Shaping a minibinder against a Cardiobacterium thioredoxin-like protein

The starting design was a 63-residue helical minibinder that laid its second and third helices against a possible periplasmic thioredoxin from Cardiobacterium. The structures and binding outcomes described here were all predicted by computer, and none was measured.

Target sequence: MKKSFAIALALLLAACNHEETAKAEVGAPAPPIVAIGVHDEVVSLPEHPSRPLVLTFWSATCGMCIQELQEMQRLQAAHPQAVDILAVNIDGADSKTLQAVATRRELKVPVAADQLGVTAERYRVSGTPTNFLIGRDGKIVAAREGLLEREVLQRWFSGQ

Starting design: DEVEERARRLARERGVNPSEDDPRFRRFLRRKRRRNGGLITDEQIARFVKLYRVLERQRRRRR

On the binder's third helix, L51 sat among target residues V34, A35, I36, Q115 and L116, flanked by F48, V54 and L55. Binder R47 formed a salt bridge with target D40, and binder Q58 hydrogen-bonded to target I33 and R122. On the second helix, R31, K32 and R35 hydrogen-bonded to the backbone of the target's I90–G92 loop, while R24 paired with target E121. Each variant was built on the best design so far, the current lead, and compared with it. Below, residues belong to the binder unless marked as the target's.

The variant F48->Q/R59->Y was predicted to weaken binding greatly. F48 had rested against target L116, whereas R59 had only grazed target H18 and E19. Losing a hydrophobic ring is a plausible cause, but the variant could not be placed reliably on the target, so its contacts are unknown.

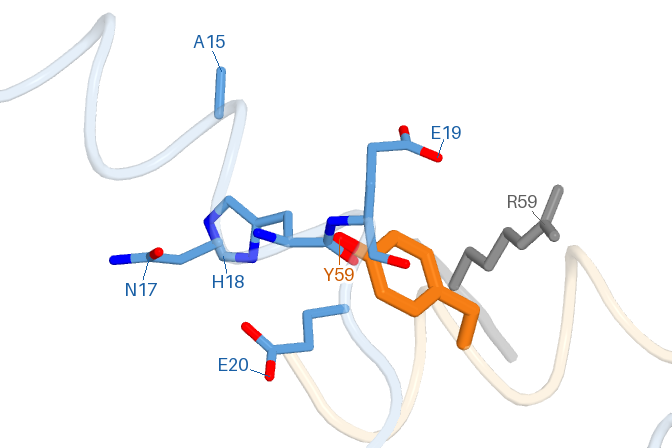
R59->Y near target H18, E19 and E20, with the variant overlaid on the earlier pose, the old side chain gray, the new one orange and target residues blue. These views use one predicted model apiece and draw its polar contacts as dashes; the discussion ignores those that don't recur across predictions.

F28->W/R47->T/L51->F was a poorer predicted binder. W28 gained a hydrogen bond to target Q115, and F51 kept the leucine's neighbors, but T47 lost the salt bridge to target D40. L55 also left target V34, perhaps because the larger rings changed how the helices sat.

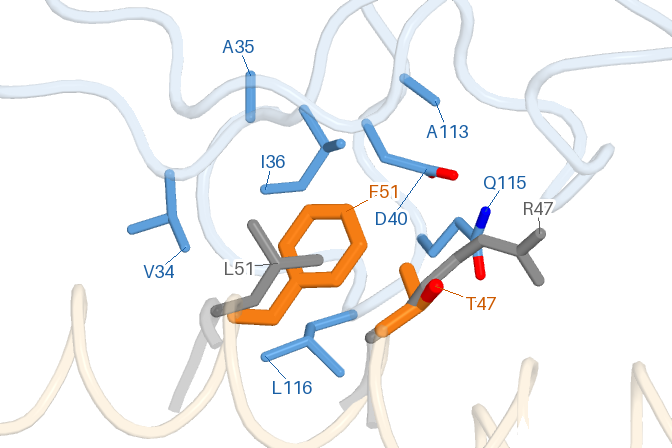
L51->F and R47->T beside target V34, I36, D40 and L116.

With R31->K/R35->K/R47->Y, predicted binding was sharply reduced. Y47 hydrogen-bonded to target D40 and S95, but neither lysine kept the arginines' bonds to the backbone at target I90 and D91. Lysine preserves the charge while lacking arginine's broad, hydrogen-bonding guanidinium group, which suggests that this loop needed more than charge.

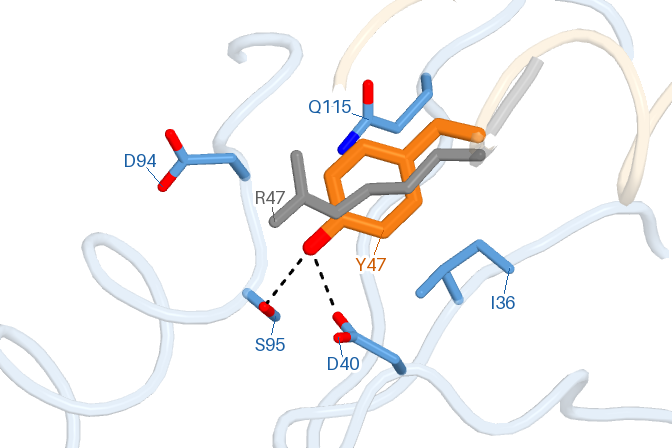
R47->Y with target I36, D40 and S95.

R24->M/R27->S/R31->Q was predicted to diminish binding. M24 lay against target L116 and V118 but could not pair with target E121. S27 and Q31 bonded to the backbone of target L116 and Q115, respectively, while the bonds from positions 31 and 32 to the target's I90–G92 loop disappeared. The new contacts apparently did not repay the losses.

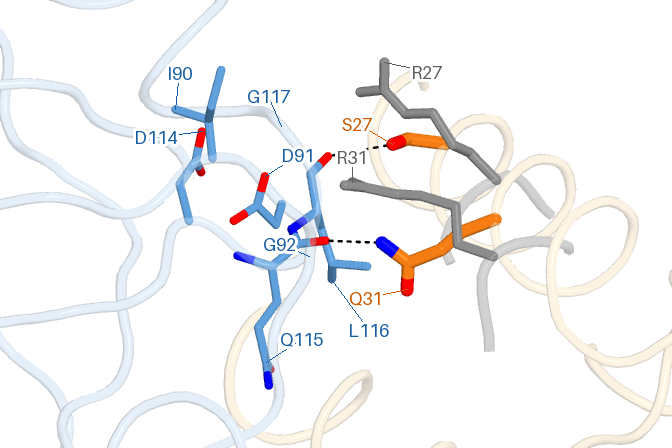
R31->Q and R27->S near target I90, D91, Q115 and L116.

The modelled interaction became much weaker with R24->Q/F48->E/L51->N, and no dependable bound structure emerged. The mutations removed the partner of target E121 and put polar groups where F48 and L51 had covered target L116 and its neighbors. Burying such groups without partners is costly, a likely reason for the result.

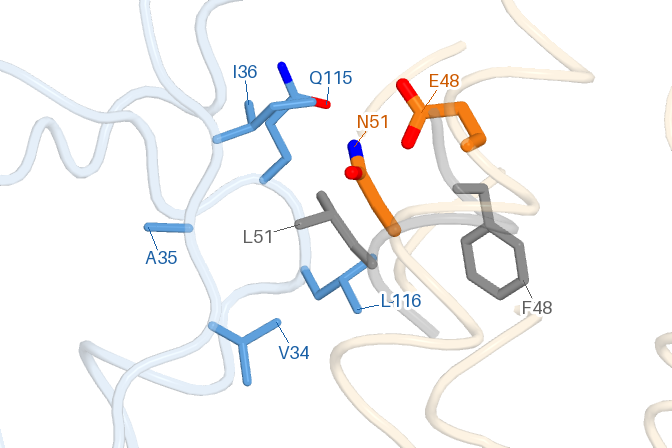
L51->N and F48->E, overlaid on the earlier pose, with target V34, I36 and L116.

N17->D/R24->E left predicted binding essentially unchanged. Position 17 stayed clear of the target. E24 touched target L116 and V118 and brought a like charge near target E121, while R31 moved its backbone bonding to target Q115. The salt bridge from position 24 therefore seemed dispensable.

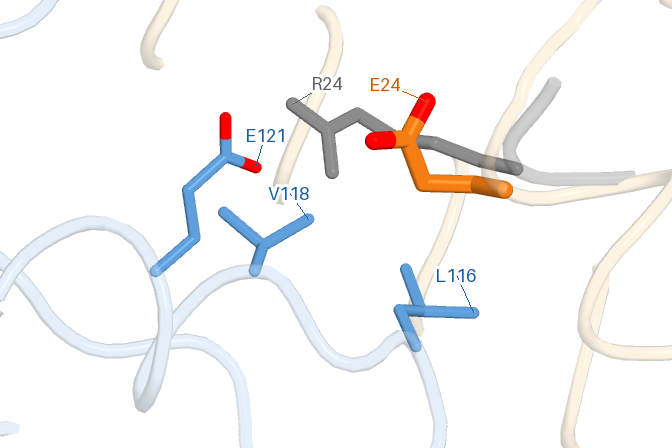
R24->E beside target L116, V118 and E121.

N36->R/R47->I/R63->Q was predicted to boost binding and became the current lead. I47 gave up the salt bridge but still lay against target I36 and D40, where a compact hydrophobic side chain may fit well. Positions 36 and 63 made no lasting contact, while K32 gained a hydrogen bond to target Q115 and R62 to target T21. No single mutation could be credited.

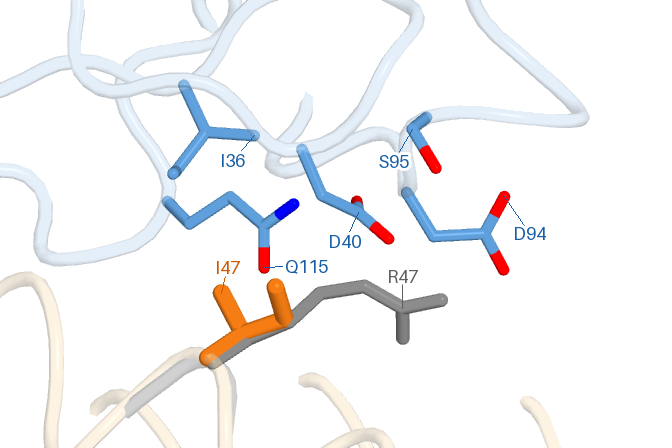
R47->I next to target I36 and D40.

On this new background, R27->D/E43->L/R61->I reduced predicted binding. D27 lost the arginine's bond to the backbone of target L116, I61 lost a salt bridge to target E47, and R31 let go of target I90 and D114. Removing the like charge that E43 had held near target D40 was evidently not enough to compensate.

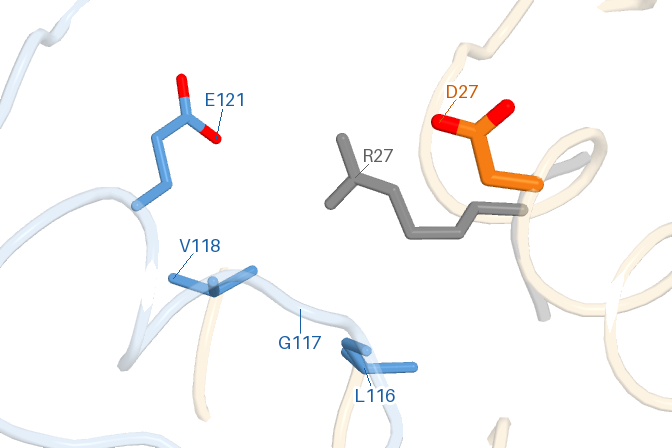
R27->D near target L116, G117 and E121.

Predicted binding held steady with R27->E/F48->Y/Q63->A. E27 also lost the backbone bond to target L116, so that loss alone probably did not explain the previous result. Y48 covered target L116 as phenylalanine had, consistent with a preference for a ring there, and position 63 remained out of contact.

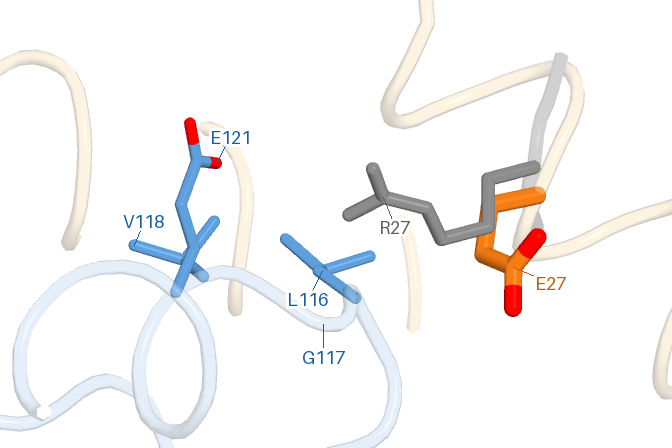
R27->E with target L116, V118 and E121.

K50->F/L55->I/R61->Y was a far poorer predicted binder. F50 traded a hydrogen bond to the backbone of target D40 for contact with target I36, I55 kept the leucine's partners, and Y61 lost the bridge to target E47. I47, L51 and V54 each lost hydrophobic contact, suggesting that the new shapes unsettled the third helix.

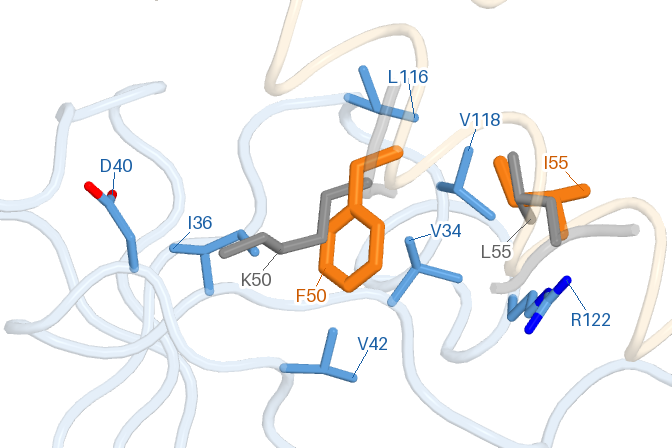
L55->I and K50->F with target V34, I36, D40, V42 and V118.

R6->E/I47->T/Q58->E made little difference to predicted binding. Position 6 lay outside the interface. T47 stayed against target I36 and hydrogen-bonded to target D40, while E58 gained a salt bridge with target R122 but lost the backbone bond to target I33. These exchanges may have balanced out.

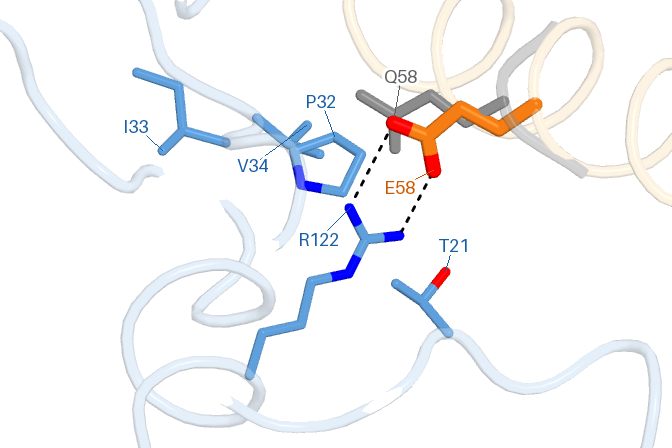
Q58->E among target P32, I33 and R122.

With R61->Q/R62->I, the modelled interaction was about as strong as before. Q61 dropped the bridge to target E47. I62 still touched target T21, losing a hydrogen bond but also a like charge near target R122. Neither arginine appeared essential.

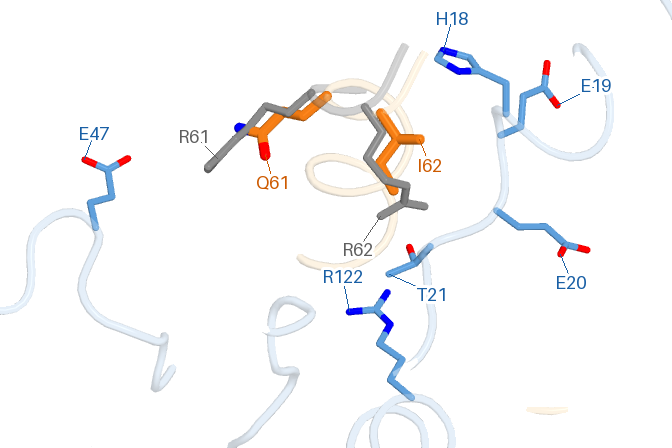
R62->I and R61->Q near target T21, E47 and R122.

For E4->A/R62->A, predicted binding was again unchanged. Position 4 had no regular target partner, and A62 lost contact with target T21 altogether, implying that this side chain contributed little overall.

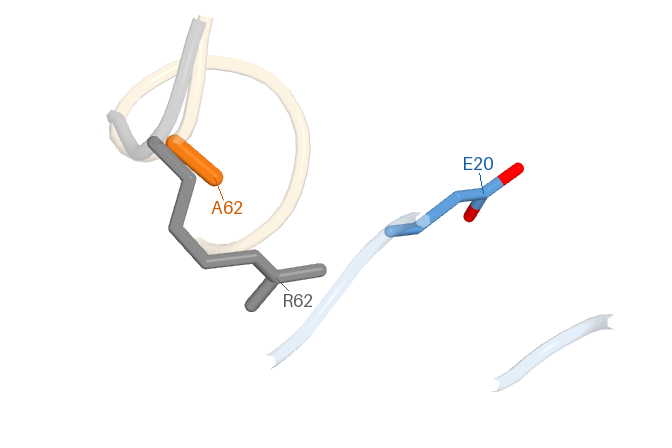
R62->A near target E20, with the old binder overlaid on the new pose.

R31->Y/R62->N was predicted to weaken binding. R31 had bonded to the backbone of target I90, D114 and Q115, whereas the tyrosine merely leaned on target D91, G92 and A93. The binder shifted, K32 lost its bond to target Q115, and N62 only brushed target T21. Since position 62 had tolerated isoleucine and alanine, the loss of R31 was the likelier cause.

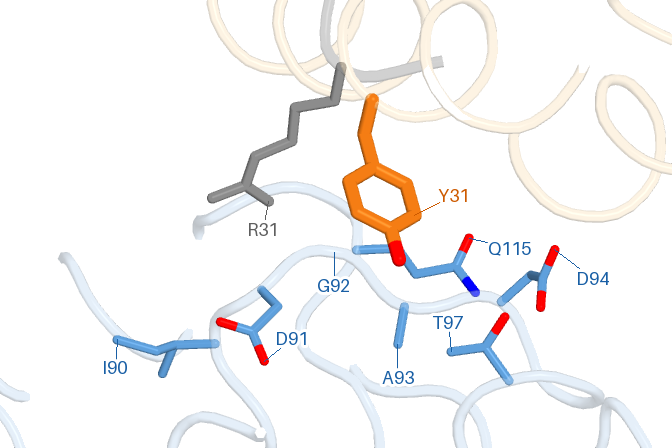
R31->Y near target I90, D91, G92, A93 and Q115.

F28->L/L55->Y was a better predicted binder and took over as the current lead. L28 touched target L116 and V118, and Y55 kept target V118 while leaving target V34. The binder settled differently: R31 now bonded to the backbone of target L116, K32 lay against that leucine, and R35 reached the backbone of target I90. Shrinking one side chain while enlarging the other may have improved the fit around target V118, although the two were not tested separately.

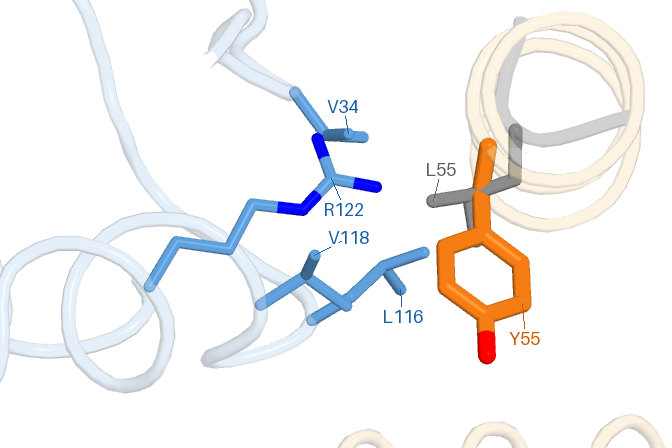
L55->Y with target V34, L116, V118 and R122.

Added to that lead, V54->I/R61->Y made the modelled interaction weaker. I54 touched target V42 as valine had, and Y61 lost only a faint contact with target E47. These local changes explained little, but the binder moved, separating L28 from target V118 and breaking the bonds from R31 to target L116 and K32 to target Q115.

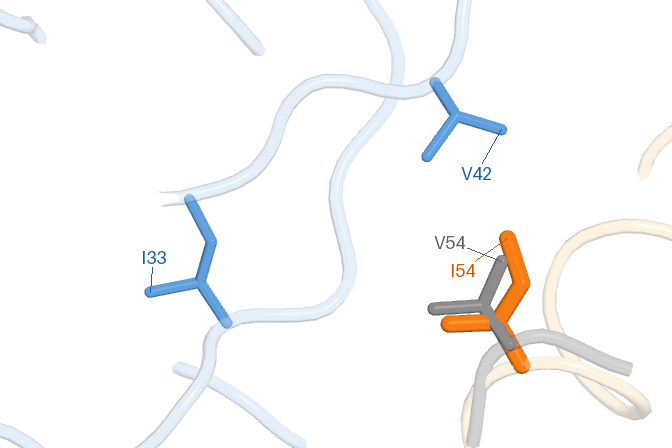
V54->I beside target I33 and V42.

L28->E/Y55->W was predicted to diminish binding severely. W55 reached both target V34 and V118, but E28 lost target V118 and set a charge against target L116. R31, K32 and R35 also lost the contacts they had recently gained. A carboxylate on this nonpolar patch, the bulkier ring, or both may have been responsible.

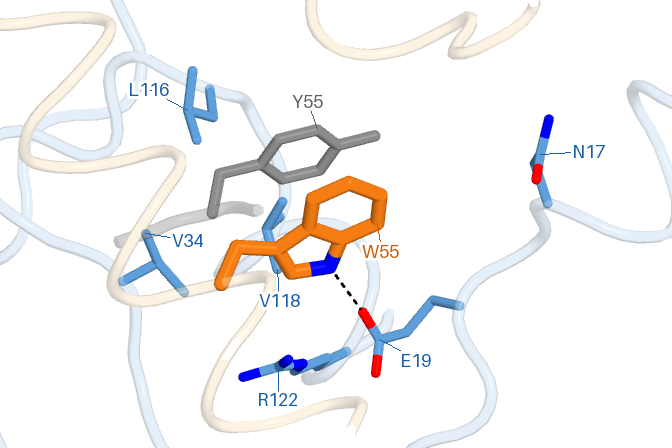
Y55->W with target V34, V118 and R122.

N17->D/R24->E/K50->M produced no clear change in predicted binding. Neither acidic residue engaged the target. M50 exchanged the backbone bond to target D40 for contact with target I36 and kept target V42. That bond thus seemed optional, at least with a flexible side chain in the lysine's place.

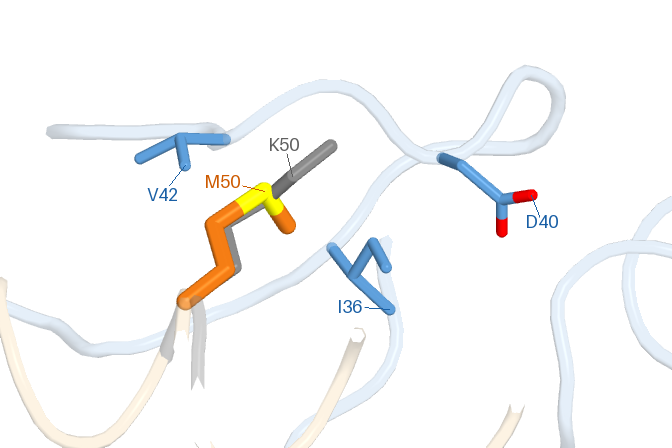
K50->M with target I36, D40 and V42.

The best design overall carried F28->L/N36->R/R47->I/L55->Y/R63->Q. It was a far better predicted binder than the starting design, with a confidently modelled interface in which R31 also paired with target E121 and R36 with target D94.

Final design: DEVEERARRLARERGVNPSEDDPRFRRLLRRKRRRRGGLITDEQIAIFVKLYRVYERQRRRRQ

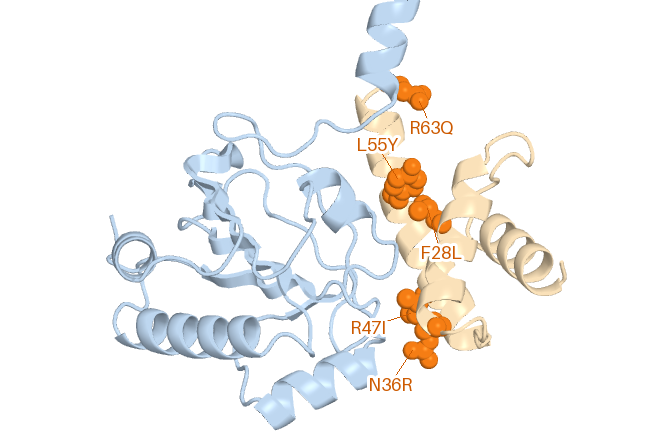
The whole final complex, with the target pale blue, the binder pale orange and side chains that differ from the start as orange spheres.

For this target, the predictions favor hydrophobic cover over its V34, I36, V42, L116 and V118. In the binder, that meant leucine at 28 and 51, isoleucine at 47, an aromatic ring at 48, valine at 54 and tyrosine at 55. They also favor arginines at 31 and 35 to hydrogen-bond with the target backbone around I90 and D114–L116, supported by K32. Threonine at 47, methionine at 50 and glutamate at 58 were tolerated, as were changes at 24, 62 and 63.

The predictions argue against replacing R31, placing polar or charged groups at 28, 48 or 51, and adding bulk at 51 or 54 or a ring at 50, though each of these was tried only alongside other mutations. Overall, they favor a close nonpolar fit and backbone hydrogen bonds over any individual salt bridge.